# Shaping a nanobody against PTS glucose transporter subunit IIA

The target is subunit IIA of a Lactobacillus glucose phosphotransferase system (PTS) transporter, or possibly one domain of it.

Target sequence: MMNLFKKLLNKSNSLDIKNNEIITPLAGKIVNLETVSDPLFAQQIMGKTIAIKTNKISDIVNAPITGKIKALYPTGHAFGIESDSGLEVLVHIGIDTVNAKGKGFKILEHNQGERVKAGTPMVKVDFGKLSKTYDMLVFVVITKNIASKVEFKSLTEVEDNQIISI

Starting nanobody: QVQLVESGGGSAQPGGSLRLSCAVSGSTSSAKVDGWFRQAPGKQRELVARIIRPYGITNYADSVKGRFTISRDNGWNTVYLQSNSLKPEDSAVYYCNVQVSKSSRRSFTDYWGQGTQVTVSS

Folding the sequences together gives this model.
Amino acid sequence: MMNLFKKLLNKSNSLDIKNNEIITPLAGKIVNLETVSDPLFAQQIMGKTIAIKTNKISDIVNAPITGKIKALYPTGHAFGIESDSGLEVLVHIGIDTVNAKGKGFKILEHNQGERVKAGTPMVKVDFGKLSKTYDMLVFVVITKNIASKVEFKSLTEVEDNQIISI
Amino acid sequence: QVQLVESGGGSAQPGGSLRLSCAVSGSTSSAKVDGWFRQAPGKQRELVARIIRPYGITNYADSVKGRFTISRDNGWNTVYLQSNSLKPEDSAVYYCNVQVSKSSRRSFTDYWGQGTQVTVSS
């Protein structure tokens, strides 16, 4: 009985999340932006930002909102999604990781302009390999906000598919 | 190291338009952010618009959203501010800004132009 119920819950590859809700792209600990070495992120120049540190050697980074893939970098280090309401969220994986030239990143069956739901697997990341060279913080950035002004919750850590917006 | 020269300022009527240009030269390989700021007499310099070079992301002050557009040429040699639906409160000296990252300090070095005057009649 309990195992069948779990199987039914595990059939979905994505979540039914409202267009203005942001979920974490991966589980981990929230890092204070004052400790971040890249001023684009530390000073939130691109918009409201959280930084997430995983302790996993390998993980999948998921879509944080439902919408269209507005940017999908061929190196796999960053992608951006725009919701139907005009909310835009960038996920940036590591600092200076464009210089890895795709090593340690695998883009999972997606193209720019394609529609995805929040929680859809986007990029498989070898954090173990990449962390030998790069600071592997994962940034979630609201690059374009909407009139209701979406904000991030005040959290110290996040679990898989947790809603992180207010 | 980075030289910035603004042009395109001048007088306009309310509801008019001006296109400001900023010629950008020098050592720009580490430049990350281009911006337009403005300063009216007796006021602090304020952000008008910025564009983030790696991503093309733009930000605007609330007072200019929907009226002003920041853009650039393909080589980042010229940064523009298209200023439409001008109001008397837009009167100010407009400054071009380029922020160059300092990898060791979590900060930018700011470079500024000499400014160009925009005057909107009341």
């Amino acid at each position: 009985m309990m195992n069948l119920f779990k199987k039914l819950l595990n059939k979905s590859n994505s979540l039914d999340i409202k267009n203005n809700e942001i979920i974490t792209p991966l589980a981990g600990k929230i890092v204070n932006l004052e400790t971040v070495s890249d001023p684009l992120f530390a000073q939130q120049i691109m918009g409201k930002t959280i930084a997430i540190k995983t302790n996993k050697i390998s993980d999948i980074v998921n879509a944080p909102i439902t919408g269209k893939i507005k940017a999908l970098y061929p190196t796999g280090h960053a992608f951006g999604i725009e919701s139907d309401s005009g909310l835009e969220v960038l996920v940036h994986i590591g600092i200076d990781t464009v210089n890895a030239k795709g090593k340690g990143f695998k883009i999972l069956e997606h193209n720019q302009g394609e529609r995805v739901k929040a929680g859809t697997p986007m990029v498989k990341v070898d954090f173990g390999k990449l962390s030998k060279t790069y600071d592997m913080l994962v940034f979630v950035v609201i690059t374009k906000n909407i009139a209701s002004k979406v904000e991030f919750k005040s959290l110290t850590e996040v679990e898989d598919n947790q809603i992180i917006s207010i | 190291q980075v030289q910035l020269v603004e042009s395109g300022g001048g007088s306009a009527q309310p509801g008019g338009s001006l296109r400001l240009s900023c010629a950008v030269s020098g050592s720009t390989s580490s430049a990350k952010v281009d911006g337009w700021f403005r300063q009216a007499p007796g006021k602090q310099r304020e952000l008008v618009a910025r564009i983030i070079r790696p991503y093309g992301i733009t930000n605007y002050a609330d007072s200019v959203k929907g009226r002003f557009t920041i853009s650039r040429d393909n080589g980042w040699n010229t940064v523009y501010l298209q200023s439409n639906s001008l109001k008397p409160e837009d009167s100010a000296v407009y400054y071009c800004n380029v922020q160059v990252s300092k990898s060791s300090r979590r900060s930018f070095t700011d470079y500024w132009g000499q400014g160009t005057q925009v005057t909107v009649s009341s």

Numbering is sequential along each chain and follows no antibody scheme. The target site combines hydrophobic P39, L40, I45 and M46 with polar residues such as S37, Q43, H92 and T143.

The starting nanobody meets it through three loops. V33 in CDR1 rests on target I45. In CDR2, R50, I52, Y55 and I57 together cover target L40, I45, M46, H92 and T143. In CDR3, R106 meets target V36 and S37, while F108 lies against target P39, L40, Q43 and I45.

All structures and effects here come from computational prediction, not measurement. Each trial modifies the template, the best design so far, and is compared with it.

## Trial 1: R50F

What happens when phenylalanine replaces this CDR2 arginine?

Prediction: R50F is predicted to weaken binding greatly, and the template stays. R50 rests against target I45, whereas the variant cannot be placed reliably. Although isoleucine is hydrophobic, this spot may need arginine's flexibility or polar tip, which a rigid ring lacks.

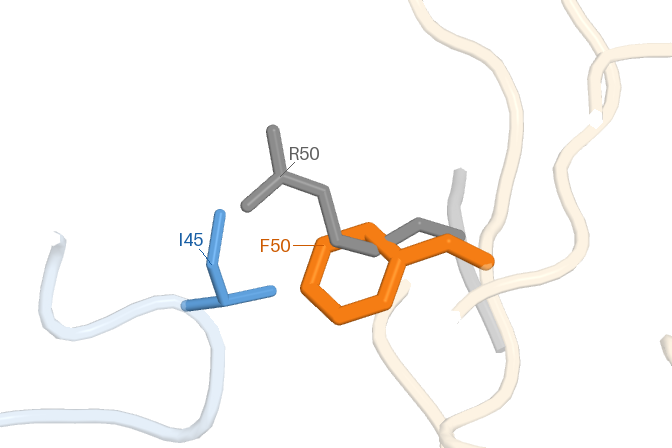
R50F beside target I45, with the old side chain gray, the new one orange and the target residue blue. These views use one predicted model apiece and draw its polar contacts as dashes; a bond that most other predictions lack is treated as absent in the text.

## Trial 2: S107T

Does an extra methyl group at this CDR3 position matter?

Prediction: S107T leaves predicted binding about the same and is not kept. Serine and threonine both only graze target P39 and Q43, so the methyl probably finds little to cover.

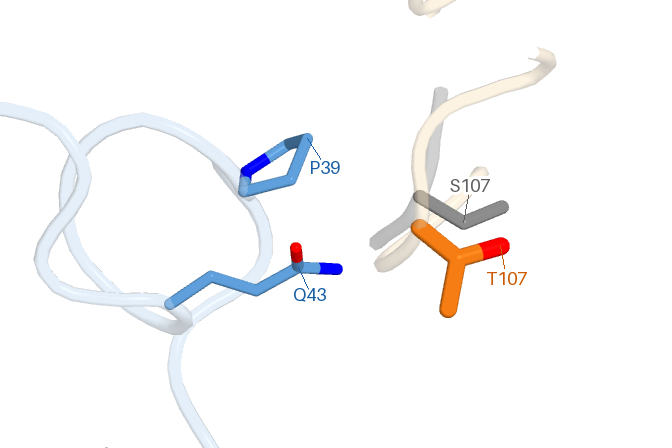
S107T with target P39 and Q43.

## Trial 3: A31V

How does a larger hydrophobic residue fare in CDR1?

Prediction: Little change in binding is expected from A31V, so alanine stays. Neither residue makes lasting contact with the target, which suggests that the added bulk has no partner.

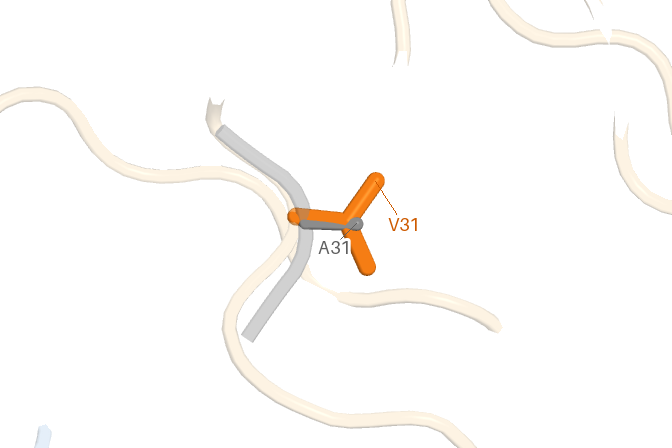
A31V, with no target residue close enough to draw.

## Trial 4: Q99K

What follows from placing a positive charge near the start of CDR3?

Prediction: Q99K is predicted to strengthen binding and enters the template. Neither glutamine nor lysine touches the target consistently in this comparison, so the contacts do not explain the gain.

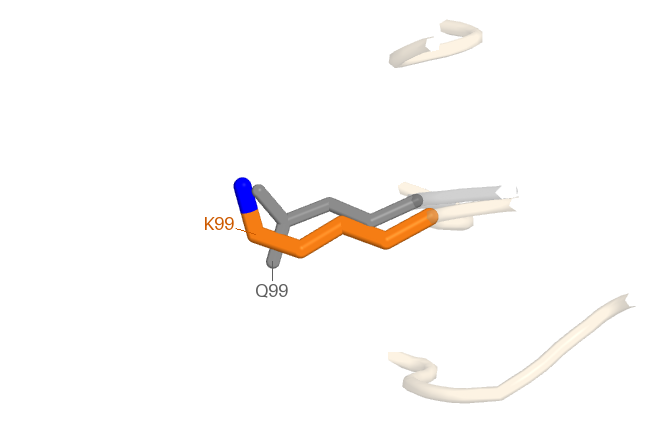
Q99K, with no target residue in drawing range.

## Trial 5: S101A/R106K/F108L

How do three smaller CDR3 side chains fare together?

Prediction: S101A/R106K/F108L is predicted to weaken binding and is dropped. L108 keeps target P39 and I45 but loses the ring's contacts with L40 and Q43, and A101 gives up a faint touch on target P39. K106 stays on target S37 and adds a backbone hydrogen bond to Q43.

Elsewhere, binder K32 and P54 reach target L40, and binder N59 bonds to the backbone of target T143. Losing the ring may outweigh these gains, but no replacement is isolated.

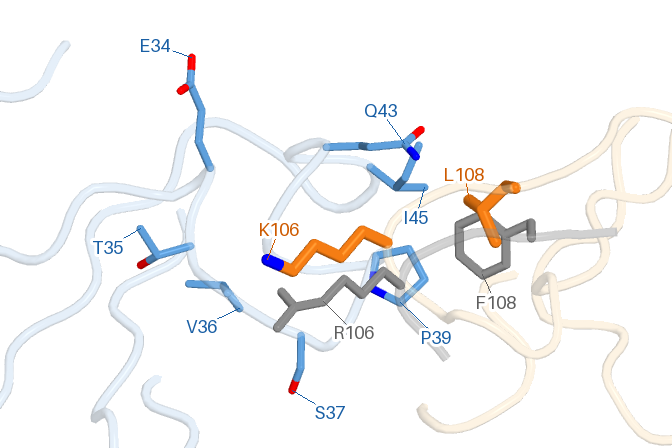
R106K and F108L with target residues including S37, P39, Q43 and I45.

## Trial 6: R105N

Does exchanging this CDR3 arginine for a neutral amide matter?

Prediction: With R105N, modelled binding holds roughly level, and the template is unchanged. Both residues merely brush target S37 and P39. Binder R106 gains contact with target T35, without evident benefit.

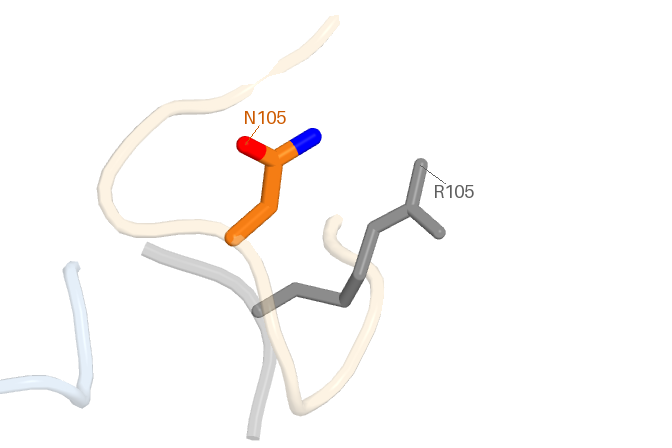
R105N, with no target residue near enough to show.

## Trial 7: R105G

What if that side chain is removed altogether?

Prediction: R105G makes little difference to predicted binding and is not adopted. The faint contacts with target S37 and P39 disappear, suggesting that they contribute little.

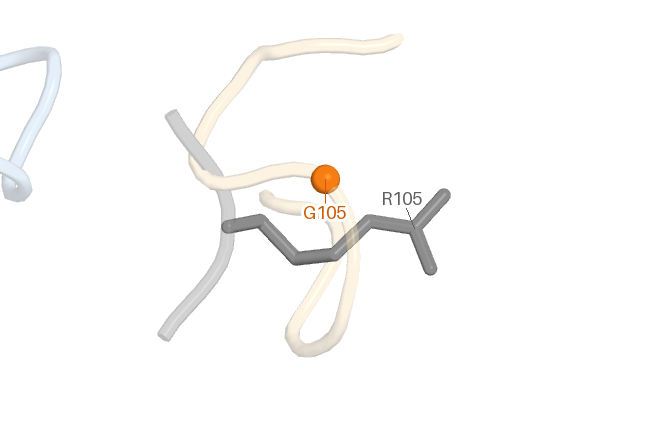
R105G, with no target residue in drawing range.

## Trial 8: I52V/Y55F/I57V

What comes of trimming three CDR2 side chains?

Prediction: I52V/Y55F/I57V is expected to bind about as well as the template, which stays. V52 still meets target L40 and M46, and V57 still meets target M46 and T143. Lacking a hydroxyl, F55 loses the hydrogen bond to target H92, but remains against M46 and H92 and adds Y73. Either that bond matters little here or the new packing compensates.

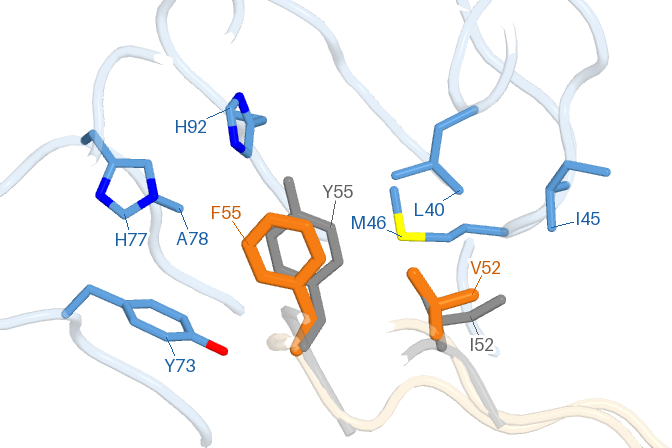
Y55F and I52V with target residues including L40, M46, Y73 and H92.

## Trial 9: S103T

Does branching this CDR3 side chain have an effect?

Prediction: Computed binding is essentially unchanged by S103T, so serine remains. Its marginal touch on target D96 is absent with threonine and appears dispensable.

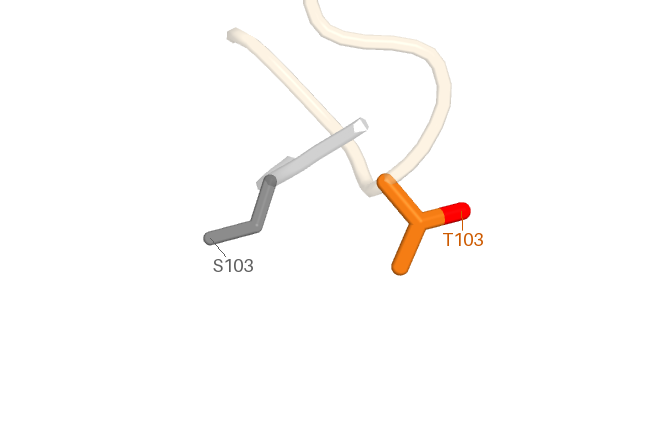
S103T, with the old binder overlaid on the new pose and no target residue close enough to draw.

## Trial 10: F108H

What happens when histidine replaces the CDR3 phenylalanine?

Prediction: F108H is predicted to weaken binding sharply and is discarded. F108 lies against target P39, L40, Q43 and I45, while the variant has no dependable bound arrangement. A smaller, more polar ring probably suits this largely hydrophobic patch poorly.

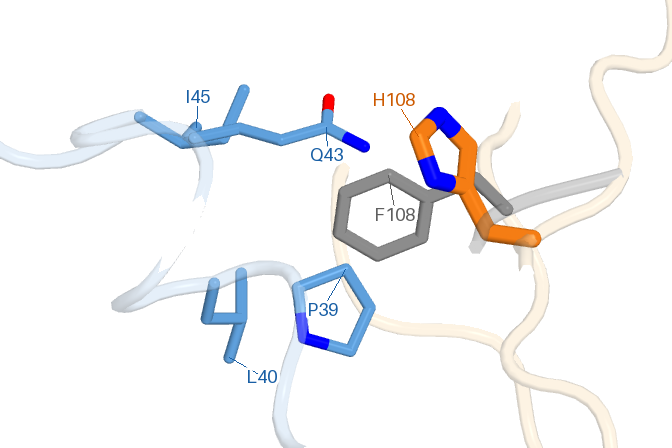
F108H laid onto the earlier design's pose, with target P39, L40, Q43 and I45.

## Trial 11: K32W/I57Q/N59Q

How does a CDR1 tryptophan combine with two CDR2 glutamines?

Prediction: Weaker binding is predicted for K32W/I57Q/N59Q, so the template stands. Unlike K32, W32 reaches target D38, P39 and L40, and binder P54 also gains L40. Q57 hydrogen-bonds to the target backbone at M46 and T143, and Q59, replacing a barely engaged asparagine, does so at I45.

However, position 57 no longer packs against target T143, and binder R50 loses target I45. The new bonds may not repay the lost packing and the cost of stripping water from amides, though individual effects cannot be separated.

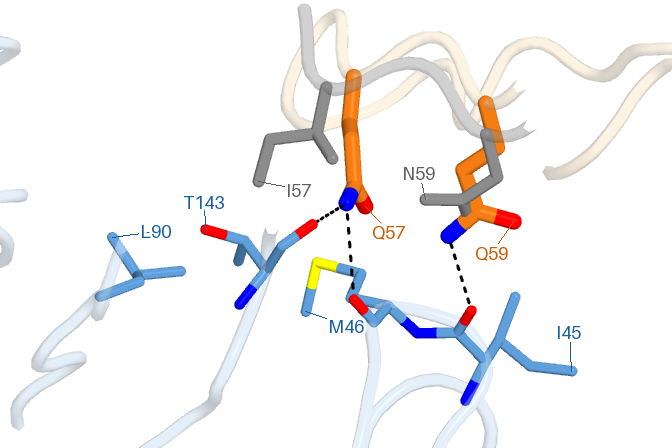
I57Q and N59Q with target I45, M46, L90 and T143.

## Trial 12: Y55K/S101T/F108L

What results from a CDR2 lysine alongside threonine and leucine in CDR3?

Prediction: Y55K/S101T/F108L is predicted to weaken binding greatly and is not retained. No trustworthy complex emerges. In the template, Y55 contacts target M46 and hydrogen-bonds to H92, S101 skims target P39, and F108 covers the patch around it. Removing both aromatic rings plausibly costs too much packing, but no single replacement can be blamed.

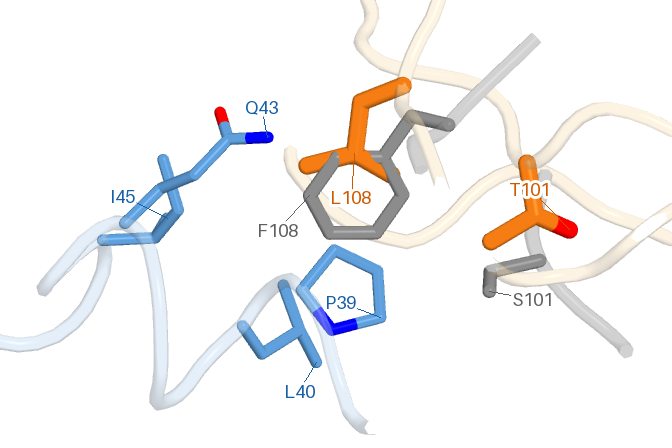
F108L and S101T with target P39, L40, Q43 and I45.

## Trial 13: I52T/P54L/S107T

What results from threonine and leucine in CDR2 alongside a CDR3 threonine?

Prediction: I52T/P54L/S107T is predicted to strengthen binding and becomes the template. T52 keeps target L40 and M46, L54 settles against target L40 where proline only grazes it, and T107 remains peripheral. Binder Y55 gains packing with target Y73 and L90 and a hydrogen bond to H77. Removing proline may let CDR2 seat differently, although the credit belongs to the set.

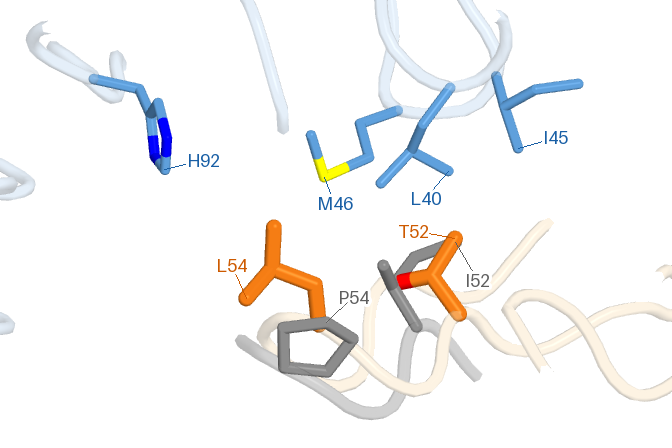
I52T and P54L with target L40, I45, M46 and H92.

## Trial 14: T52W

How does a bulky aromatic residue fare at this CDR2 position?

Prediction: Binding is predicted to strengthen with T52W, which joins the template. Tryptophan retains threonine's contacts with target L40 and M46 and extends to F41 and L90, probably filling this hydrophobic area more fully.

Other contacts rearrange: binder L54 leaves target L40, Y55 trades target L90 for packing against H77, and I57 trades target M46 for L90. The binder's framework residue D62 gains a salt bridge with target K149.

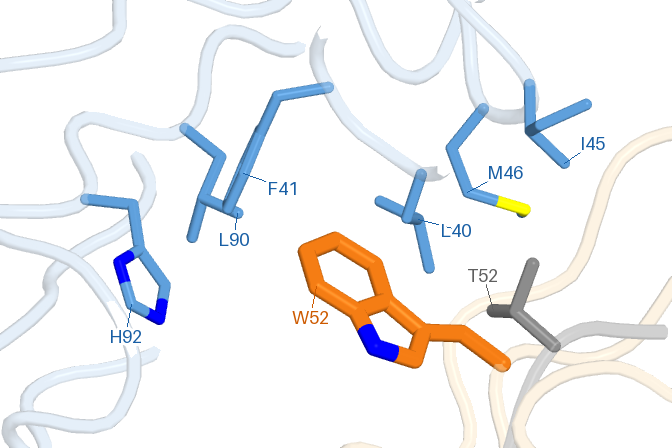
T52W with target residues including L40, F41, M46 and L90.

## Trial 15: S101I

Does making this CDR3 serine hydrophobic change anything?

Prediction: S101I has little effect on predicted binding and is left out. Serine already rests on target P39, and isoleucine finds no further partner. Binder R50 gains packing with target M46, and binder N59 bonds to that residue's backbone, with no clear advantage.

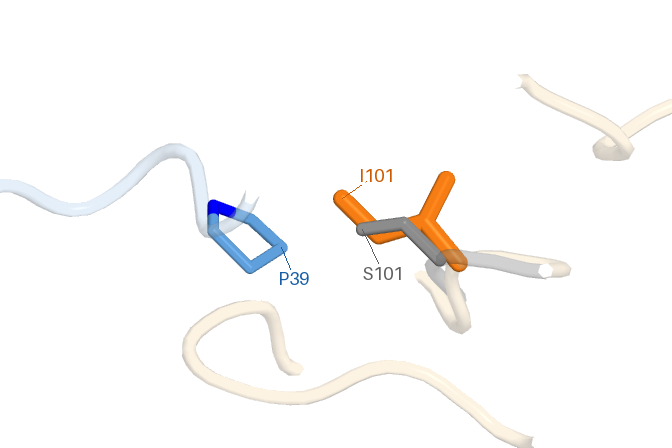
S101I beside target P39.

## Trial 16: S30R/W52T/S101I

What happens with one replacement in each loop?

Prediction: S30R/W52T/S101I is predicted to weaken binding, so the template holds. T52 keeps target M46 but loses L40, F41 and L90. Neighboring CDR2 contacts revert, and the salt bridge to target K149 disappears. Position 30 has no stable contact either way, and I101 stays on target P39. Given trials 14 and 15, losing tryptophan is the likeliest cause.

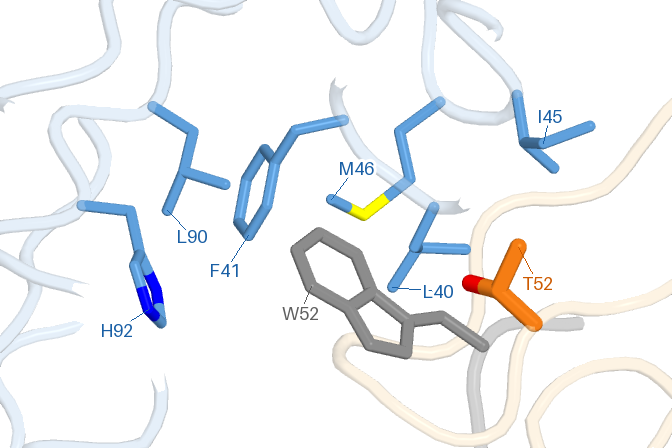
W52T with target residues including L40, F41, M46 and L90.

## Trial 17: R105G

How does this CDR3 glycine fare in the current template?

Prediction: R105G again leaves expected binding about level and is not kept. Arginine and glycine both barely reach target S37 and P39, consistent with a peripheral role.

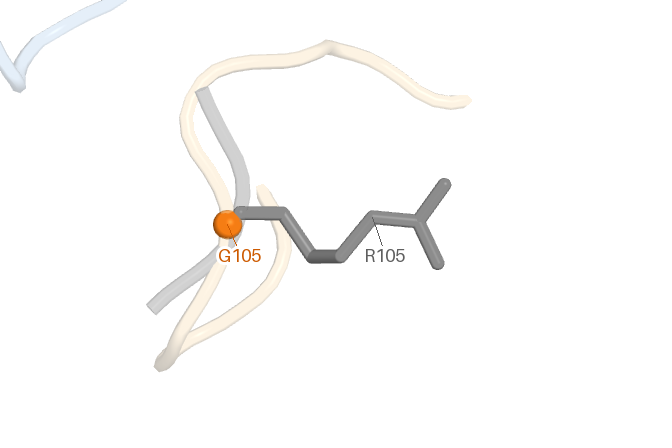
R105G, with no target residue near enough to show.

## The resulting design

The best design carries I52W/P54L/Q99K/S107T. It is predicted to bind far more strongly than the starting nanobody, and its interface is modelled with confidence.

Final sequence: QVQLVESGGGSAQPGGSLRLSCAVSGSTSSAKVDGWFRQAPGKQRELVARIWRLYGITNYADSVKGRFTISRDNGWNTVYLQSNSLKPEDSAVYYCNVKVSKSSRRTFTDYWGQGTQVTVSS

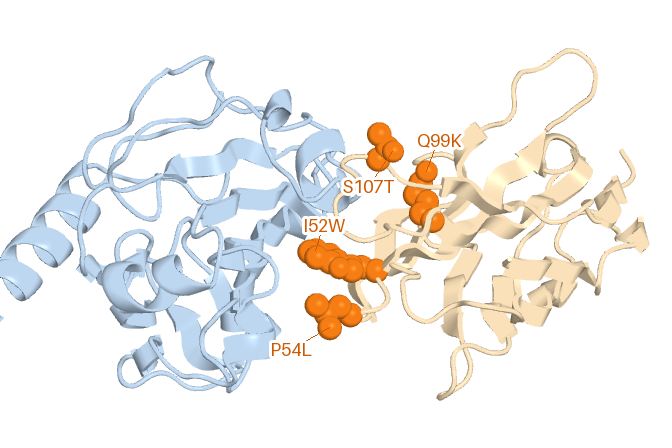
The whole final complex, with the target pale blue, the binder pale orange and side chains that differ from the start as orange spheres.

## What this target wants from a binder

The predictions favor large aromatic side chains on the hydrophobic surface: W52 against target L40, F41, M46 and L90, and F108 against target P39, L40 and I45. They also favor keeping R50, which in the final model both packs against target I45 and hydrogen-bonds to its backbone. Binder V33 and K99 touch I45 there too, a possible clue to lysine's benefit.

Around this core, position 55 appears to suit a ring and position 57 an aliphatic side chain. Y55 packs against target Y73 and bonds to H77 and H92, while I57 meets target L90 and T143; an earlier template tolerates phenylalanine and valine there. Binder D62 pairs with target K149, although the like-charged binder K65 sits nearby. L54 and T107 arrive as part of a set and have no demonstrated individual benefit.

Single replacements tried at binder positions 31, 101, 103, 105 and 107 change little. The predictions argue against phenylalanine at 50, histidine at 108, and combinations that give up core packing, even when they add hydrogen bonds.